# Reading a Binder Interface, Swap by Swap

The target is a carboxymuconolactone decarboxylase-like domain-containing protein from Sauria, the group that includes lizards and birds; the chain shown may be only one domain of it. The binder is a minibinder of 70 residues. Every structure here, and every statement about binding, comes from computation and not from an experiment.

Target sequence: LLWWTFLVAKRAKSFAVPVGRLSKADKELIIVATSAVNRCPYCVVAHGALHRIYSKQPALADQVIVNWKLADLSDRDLAMLEFALAVCRADNITEEHFQKLERHGFDREDAWDIGMISAFFAMSNRIAHYINLRPNKEFYTMGRTPGGEKEEEA

Starting binder sequence: DEDEDEYLSPAEFAHMVELFLEALRAASRGDFEKAKRLLEELLKYPNNFYGQHMIPMVENYMKQQEERAQ

The predicted pose of the binder on its target:
Amino acid sequence: LLWWTFLVAKRAKSFAVPVGRLSKADKELIIVATSAVNRCPYCVVAHGALHRIYSKQPALADQVIVNWKLADLSDRDLAMLEFALAVCRADNITEEHFQKLERHGFDREDAWDIGMISAFFAMSNRIAHYINLRPNKEFYTMGRTPGGEKEEEA
Amino acid sequence: DEDEDEYLSPAEFAHMVELFLEALRAASRGDFEKAKRLLEELLKYPNNFYGQHMIPMVENYMKQQEERAQ
């Protein structure tokens, strides 16, 4: 019994999938940017909605979808998305990529999370295309009115 | 926030992806009972970022496919 609990604890510490230090809004923005490049309607619309909700920024996802370089992004967010998109394009990832992230406060664990999200959604984007999955109508309007209809009116 | 997500082992993550793909496959074939069973297996994993995407995607696809089958 003690042996079994010890083994499980060692495995959990050694093999944790990085679910990390990026905020929920950060993660959704990565999904939006990479899914827009891959032209996935379901993922862009669904995760755009989630980004609006988590970030409370009703317009930013729209800007990123159209042209992320012209979006109202901080230098930190630009560096994050540059890295996510380099992974999305299957660029060779170099020490310089990691160093740029580090200058903006992202360590190697953060970089792994950014890259894994980008890679996973490249797969999910293509699956959604293959199965012809369309966004639910609700996603188009969710989070566009901060403090509006979605509140309990507390 | 992200502090509420649980960590997954690489083996757990790989199995979640397998279940996700097989649930979508079952739904594409109209085998909604199998798709539901596989979705239930996905739901047994601790709450995590990837599951928060996979689960709704399977659910939404099953709904879409059920509507088309009618």

The target's site is built mostly from helices. Phe120, Phe121, Ile127 and Ile131 give it a greasy character, while Tyr42, His47 and Ser124 offer polar groups. Lys24 and Lys27 bring positive charge, and Glu138 brings negative charge. Loop residues, among them Val8, Ala9, Leu133 and Asn136, complete the surface.

The starting binder is the first incumbent. Its predicted placement on the target is unsettled, so its contacts cannot be read reliably. Each mutant below is compared with the incumbent of the moment, and a swap is carried forward only when its mutant takes that place.

## 1. p.Tyr61Gln

We are deciding which designs to keep: should p.Tyr61Gln, on the binder's third helix, bind the target worse than the incumbent?

Yes, it is predicted to bind worse, so Tyr61 stays. The swap trades an aromatic ring for a polar, non-aromatic chain. Neither version has a settled placement, so no contact can account for the decline.

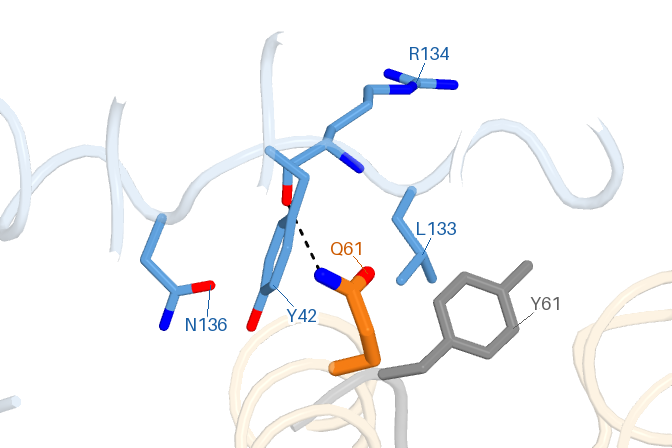
Close-up of p.Tyr61Gln, old side chain gray, new one orange and target residues blue, including Tyr42, Leu133, Arg134 and Asn136, with the old binder laid onto the new pose. The close-ups each come from a single predicted structure, whose polar contacts are dashed; some don't hold up in repeat predictions, and the text doesn't count them.

## 2. p.Tyr61Leu

How does p.Tyr61Leu change binding to the target?

It erodes it, according to the prediction, and the incumbent keeps its tyrosine. Leucine is greasy but has neither ring nor hydroxyl, so greasiness alone may not replace what tyrosine offers. That is only an inference, as the placement remains unclear before and after.

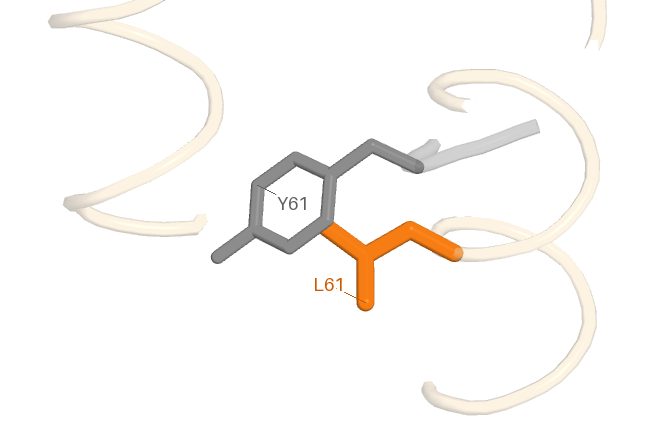
Close-up of p.Tyr61Leu, with the old binder laid onto the new pose and no target residue close enough to be drawn.

## 3. p.Tyr61Ala

If we introduce p.Tyr61Ala at the same helix position, should we expect the binder to improve?

No, the model expects a decline, and Tyr61 remains. Alanine removes nearly the whole side chain. Glutamine, leucine and alanine all lack the aromatic ring, which may be what matters here, though no dependable contacts exist to confirm it.

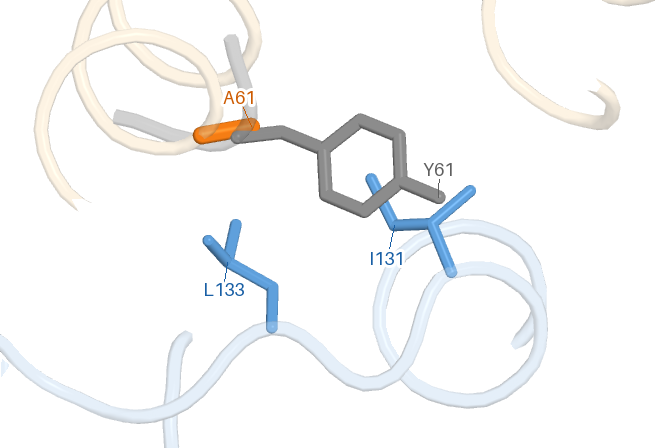
Close-up of p.Tyr61Ala, with target residues Ile131 and Leu133 drawn.

## 4. p.Asp5Asn

How would you rate p.Asp5Asn, in the loop near the binder's start, as a modification to its binding?

Neutral, most likely: the computed result is about the same, and the incumbent keeps Asp5. Asparagine is similar in size to aspartate but carries no negative charge. With the placement still unsettled, we cannot tell whether that charge has a partner on the target.

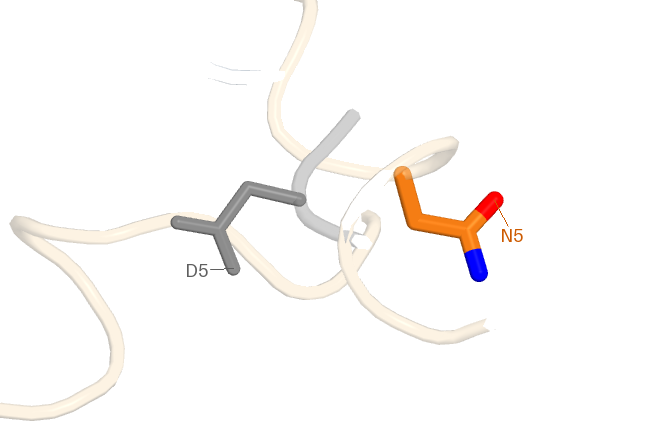
Close-up of p.Asp5Asn, with the old binder laid onto the new pose and no target residue close enough to be drawn.

## 5. p.Tyr50Phe

Does p.Tyr50Phe, on the third helix, tend to improve or spoil binding to the target?

It seems to do neither, by prediction, and Tyr50 is retained. The swap removes a hydroxyl and leaves the ring, so the hydroxyl may contribute little. The contacts are too uncertain in both versions to test that idea.

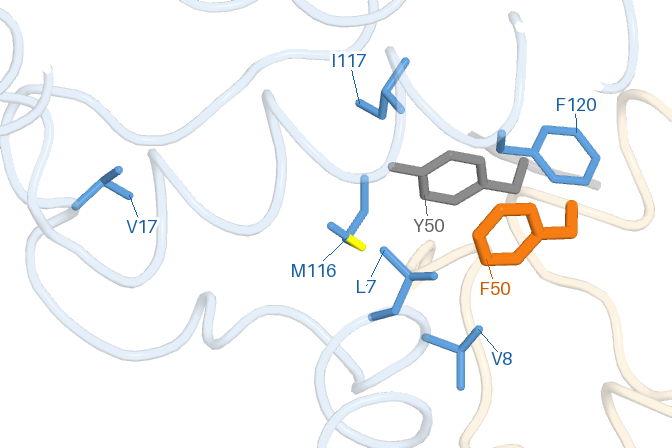
Close-up of p.Tyr50Phe, with target residues including Val8, Met116, Ile117 and Phe120 drawn.

## 6. p.Asn60Tyr

Should the p.Asn60Tyr mutant, altered on the third helix, bind the target worse than the incumbent?

Yes, worse is the prediction, and Asn60 stays. Tyrosine is much bulkier than asparagine, so crowding is a possible cause. No reliable contact is available on either side of the swap to support it.

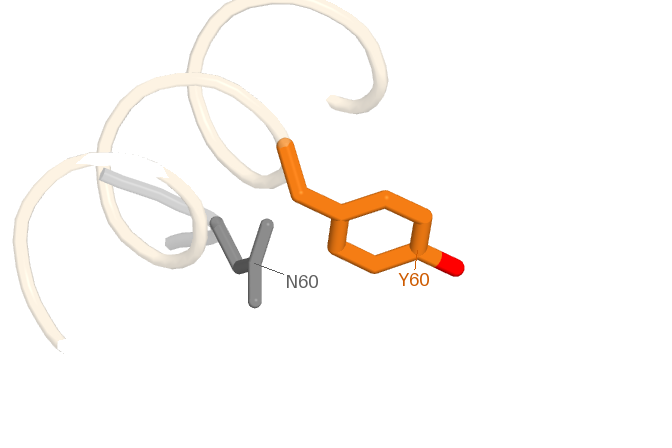
Close-up of p.Asn60Tyr, with the old binder laid onto the new pose and no target residue close enough to be drawn.

## 7. p.Glu2Asn + p.Phe20Trp

How does p.Glu2Asn + p.Phe20Trp, one swap in the opening loop and one on the first helix, change binding to the target?

It boosts it, with a large predicted gain, and both swaps enter the new incumbent. Binder Trp20 now lies against target Phe120, Ser124 and Ile127, whereas Asn2 has no lasting contact. Tryptophan's larger aromatic surface suits a greasy patch, which makes it the likelier contributor. Still, the swaps arrive together, so their shares remain unknown.

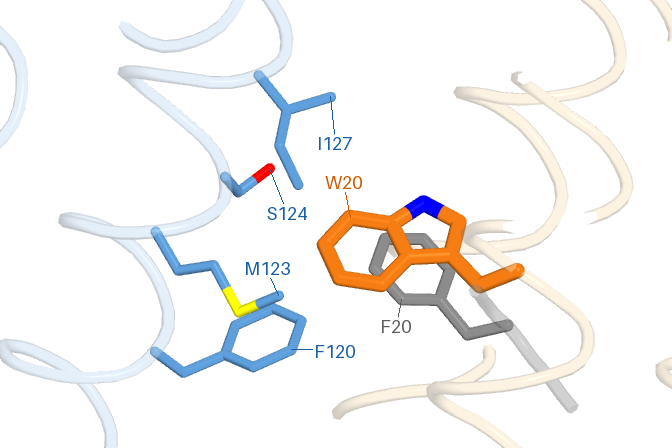
Close-up of p.Phe20Trp, with target residues Phe120, Met123, Ser124 and Ile127 drawn.

## 8. p.His53Phe

If we introduce p.His53Phe on the third helix, should we expect the binder to improve?

No, expect a decline, and a large one by prediction; His53 stays. In the incumbent, that histidine hydrogen-bonds to the target's His47 and Ser124 and rests against Phe120 and Phe121. In the mutant, the placement is no longer dependable. Phenylalanine keeps an aromatic ring but cannot hydrogen-bond through its side chain, a plausible reason for the loss.

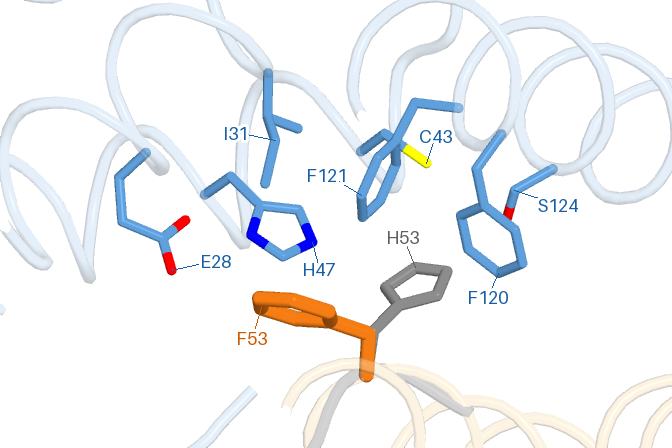
Close-up of p.His53Phe, with the mutant laid onto the earlier design's pose and target residues including His47, Phe120, Phe121 and Ser124 drawn.

## 9. p.Pro56Met

How would you rate p.Pro56Met, on the third helix, as a modification to the binder's binding?

Beneficial, most likely: the mutant is predicted to bind better and becomes the incumbent. Pro56 only grazes the target's Tyr42, while Met56 makes light contact with Tyr42, Ala46, His47, Leu50 and Phe139. Methionine's longer greasy chain may explain the wider reach. The whole pose also shifts: binder Asn60 now rests against Tyr42, while binder Arg68 gives up a hydrogen bond to the backbone of Asn132.

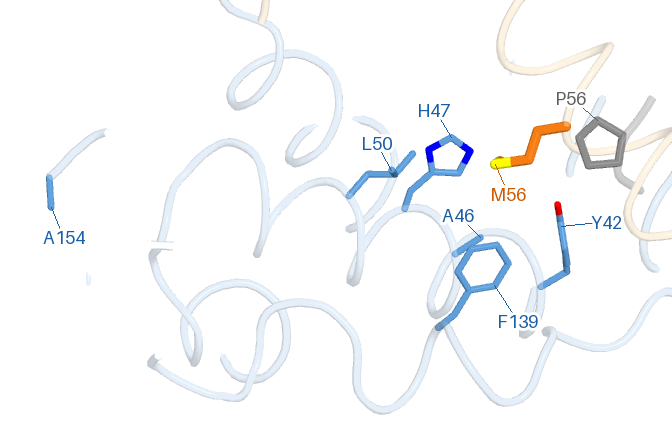
Close-up of p.Pro56Met, with target residues including Tyr42, Ala46, His47, Leu50 and Phe139 drawn.

## 10. p.Tyr7Val + p.Tyr50Met

Does p.Tyr7Val + p.Tyr50Met, pairing a loop swap with one on the third helix, tend to improve or spoil binding to the target?

It tends to spoil it, the model predicts, so both tyrosines stay. Val7 gains contact with the target's Ala9, where Tyr7 had nothing steady, and Met50 still rests against Phe120, as Tyr50 did. Elsewhere, binder Phe49 loses its packing against Phe121, a possible cost on a greasy surface. Neither swap can be blamed separately.

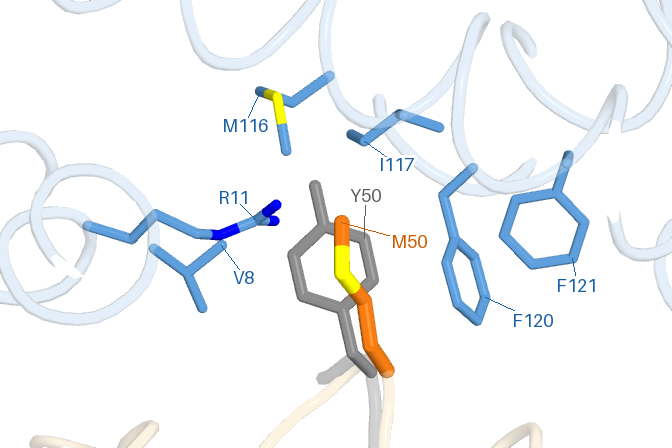
Close-up of p.Tyr50Met, with target residues including Val8, Met116, Ile117, Phe120 and Phe121 drawn.

## 11. p.Phe13Met

Should the p.Phe13Met mutant, altered on the first helix, bind the target worse than the incumbent?

No, about the same is predicted, and Phe13 is kept. The phenylalanine sits against the target's Trp4 and Val8; methionine leans on Thr5 instead. Both side chains are sizeable and greasy, which may be why the exchange costs little.

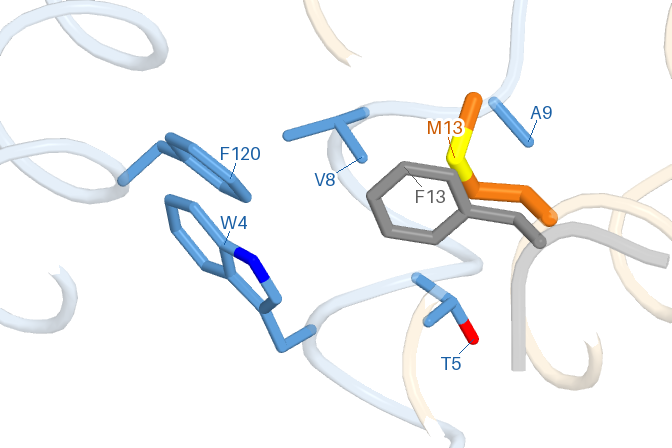
Close-up of p.Phe13Met, with target residues including Trp4, Thr5, Val8 and Phe120 drawn.

## 12. p.Asp5Thr + p.Phe13Tyr

How does p.Asp5Thr + p.Phe13Tyr, a loop swap joined to one on the first helix, change binding to the target?

It erodes it, by prediction, and neither swap is carried forward. Asp5's slight contact with the target's Lys27 disappears, and threonine has no charge with which to attract that lysine. Tyr13 moves from Trp4 and Val8 to Thr5. This mutant alone cannot say which change matters more.

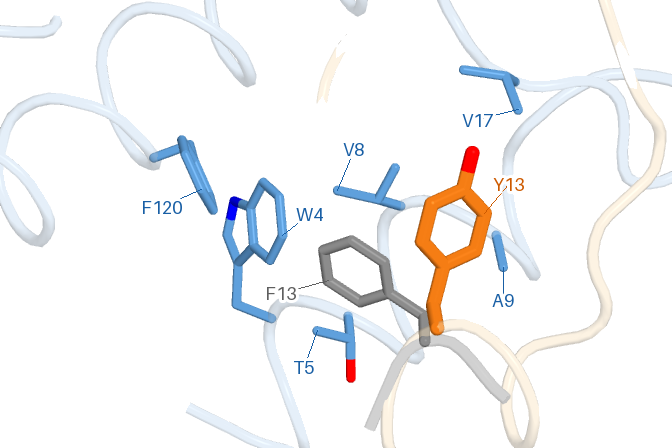
Close-up of p.Phe13Tyr, with target residues including Trp4, Thr5, Val8 and Phe120 drawn.

## 13. p.Tyr7Arg

If we introduce p.Tyr7Arg in the binder's opening loop, should we expect improvement?

No, no meaningful change is expected, and Tyr7 stays. Neither the tyrosine nor the arginine holds a steady contact with the target, which fits the flat result. The pose does shift, but the predicted binding hardly responds.

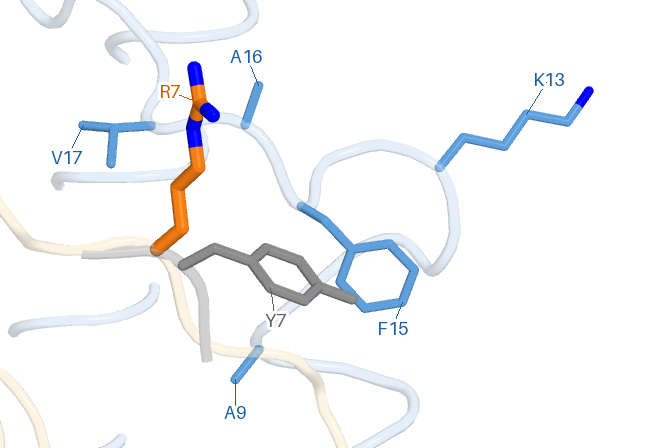
Close-up of p.Tyr7Arg, with target residues including Ala9, Lys13, Phe15 and Val17 drawn.

## 14. p.Phe13Ile

How would you rate p.Phe13Ile, on the first helix, as a modification to the binder's binding?

Harmful, most likely, on the computed evidence, and Phe13 holds its place. Isoleucine keeps the contact with the target's Val8 but loses the one with Trp4. That loss is not a full explanation, since p.Phe13Met loses Trp4 as well without a predicted penalty.

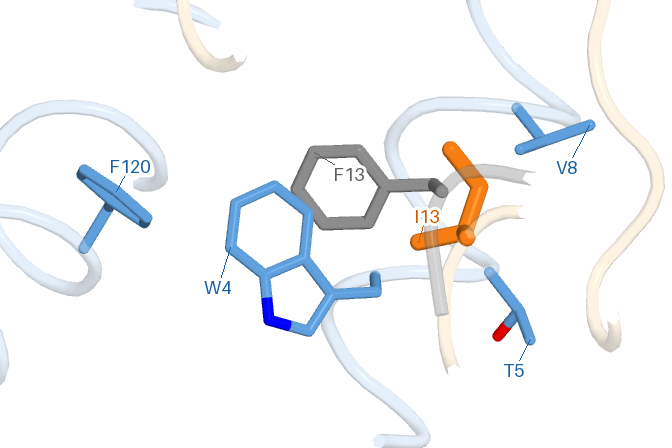
Close-up of p.Phe13Ile, with target residues Trp4, Thr5, Val8 and Phe120 drawn.

## 15. p.Phe13Tyr

Does p.Phe13Tyr, now without a partner swap, tend to improve or spoil binding to the target?

It tends to spoil it, according to the model, so Phe13 stays. Contact with the target's Trp4 vanishes and only a faint touch on Val8 is left. Tyrosine's added hydroxyl may sit poorly among greasy neighbors. The tyrosine is thus enough for a predicted decline by itself, though what Thr5 adds in the earlier pair stays open.

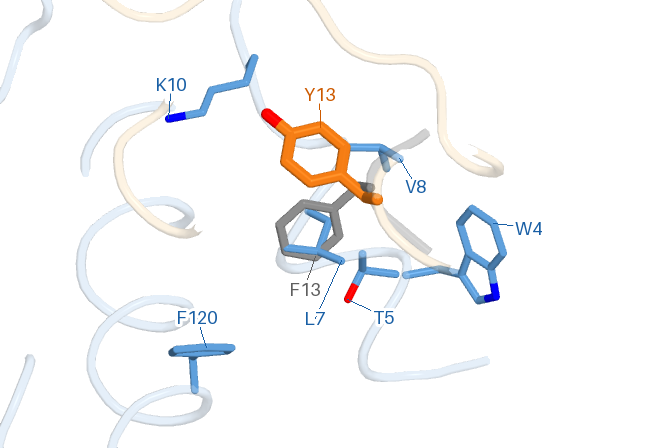
Close-up of p.Phe13Tyr, with target residues including Trp4, Thr5, Val8 and Phe120 drawn.

## 16. p.Lys63Val

Should the p.Lys63Val mutant, altered on the third helix, bind the target worse than the incumbent?

No, the prediction is about the same, and Lys63 is kept. The lysine's slight contact with the target's Glu138 is lost, and valine, having no charge, finds no steady replacement. So weak a contact may simply have contributed little.

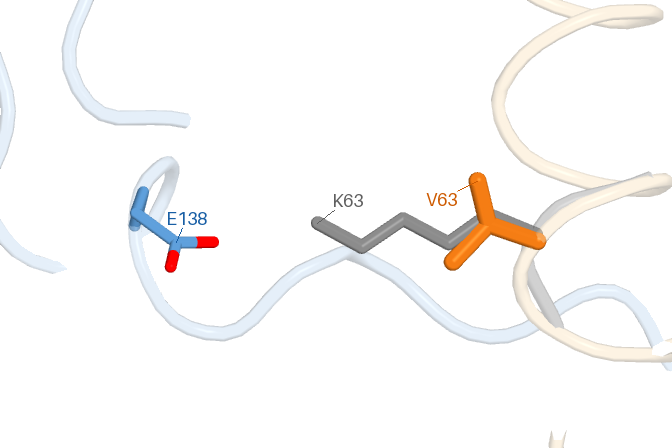
Close-up of p.Lys63Val, with target residue Glu138 drawn.

## 17. p.Tyr7Asp

How does p.Tyr7Asp, in the opening loop, change binding to the target?

It leaves predicted binding as it is, and the incumbent retains Tyr7. Aspartate, like tyrosine, has no steady target contact, although the pose shifts. Since arginine gives the same flat outcome, charge of either sign seems to matter little here.

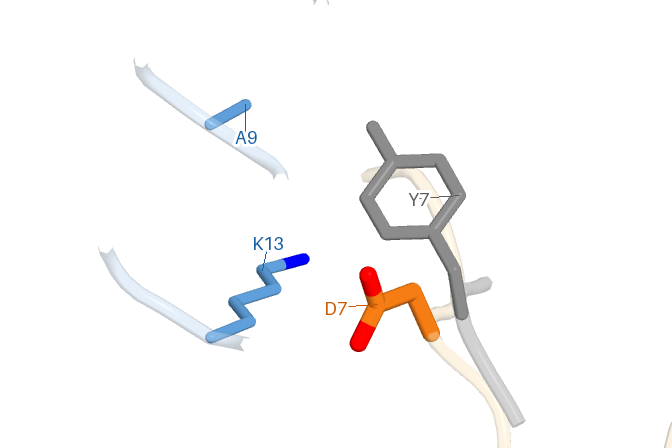
Close-up of p.Tyr7Asp, with target residues Ala9 and Lys13 drawn.

## 18. p.His53Asn

If we introduce p.His53Asn on the third helix, should we expect the binder to improve?

No, a decline is predicted, and His53 remains. Asparagine keeps the hydrogen bond to the target's His47 and the packing against Phe121. It loses the hydrogen bond to Ser124 and the packing against His47. Asparagine is polar but smaller and not aromatic, so it may do only part of histidine's work.

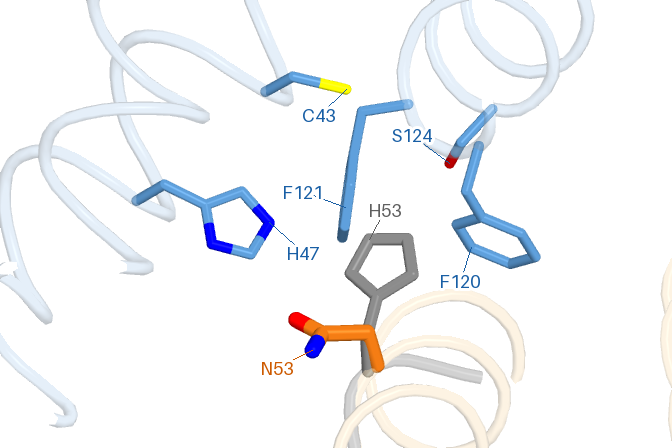
Close-up of p.His53Asn, with target residues Cys43, His47, Phe120, Phe121 and Ser124 drawn.

## 19. p.Asn60Ser

How would you rate p.Asn60Ser, on the third helix, as a modification to the binder's binding?

Beneficial, most likely: better binding is predicted, and Ser60 joins the incumbent. Asn60 hydrogen-bonds to and packs against both Tyr42 and Asn136 of the target; Ser60 keeps only the Tyr42 contacts. Nearby, binder Met56 gains a backbone hydrogen bond to Tyr42 and packing on His47, while Met57 settles against Tyr42. The smaller serine may leave room for these neighbors.

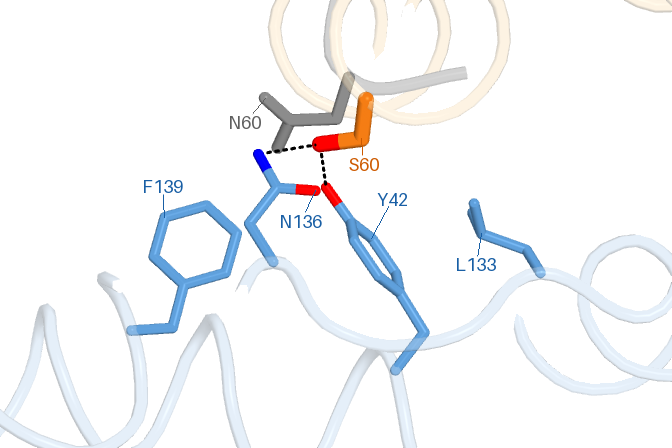
Close-up of p.Asn60Ser, with target residues Tyr42, Leu133, Asn136 and Phe139 drawn.

## The overall best

The overall best is this last incumbent, which carries p.Glu2Asn + p.Phe20Trp + p.Pro56Met + p.Asn60Ser. It is predicted to bind far better than the starting binder, and its modelled placement is confident.

Final binder sequence: DNDEDEYLSPAEFAHMVELWLEALRAASRGDFEKAKRLLEELLKYPNNFYGQHMIMMVESYMKQQEERAQ

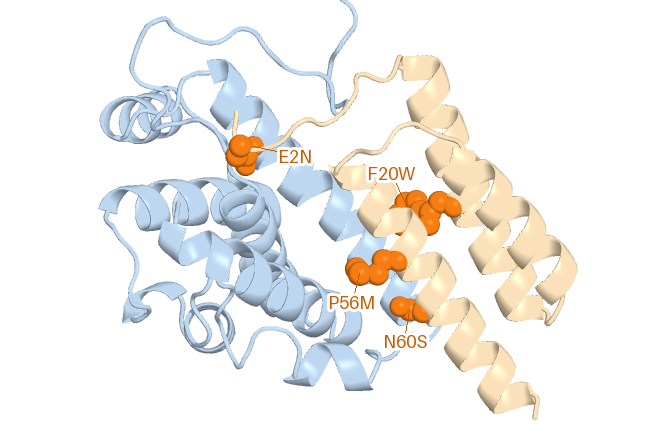
The whole final complex, with the target pale blue, the binder pale orange and the side chains that differ from the start shown as orange spheres.

## What this target wants from a binder

The predictions favor a large aromatic side chain at binder position 20, where Trp20 meets the target's Phe120, Met123, Ser124 and Ile127. Its benefit is seen only together with p.Glu2Asn. Position 53 favors histidine, which combines hydrogen bonds to His47 and Ser124 with packing on His47 and Phe121. Phenylalanine and asparagine each supply part of that mixture, and both are predicted to be worse.

At position 56, a long, greasy methionine is favored over proline; it reaches Ala46, His47, Leu50 and Phe139. Position 60 favors a small polar residue: serine is predicted to beat asparagine, and the bulky tyrosine does poorly, though that was judged before the pose settled. Tyrosine is favored at 61, where it finally rests against Ile131 and Leu133, with the same caution about its early tests.

Position 13 wants a greasy side chain, but not just any: phenylalanine and methionine are predicted to be equivalent, while isoleucine and tyrosine fall behind. At position 50 the ring seems to matter more than the hydroxyl, yet methionine was tried only in a pair. Phe49, never swapped, covers Lys27, Ile31, Ile117 and Phe121 and looks worth keeping.

Charge is a less certain lesson. Asp3 and Asp5 form modelled salt bridges with Lys24 and Lys27, and Lys63 forms one with Glu138. Even so, neutral replacements at 5 and 63 made little predicted difference when tried alone in earlier incumbents. Position 7 looks tolerant, since arginine and aspartate both leave the prediction flat.

Overall, the predictions advise against removing histidine at 53, adding bulk at 60, giving up the ring at 61, or placing a hydroxyl at 13.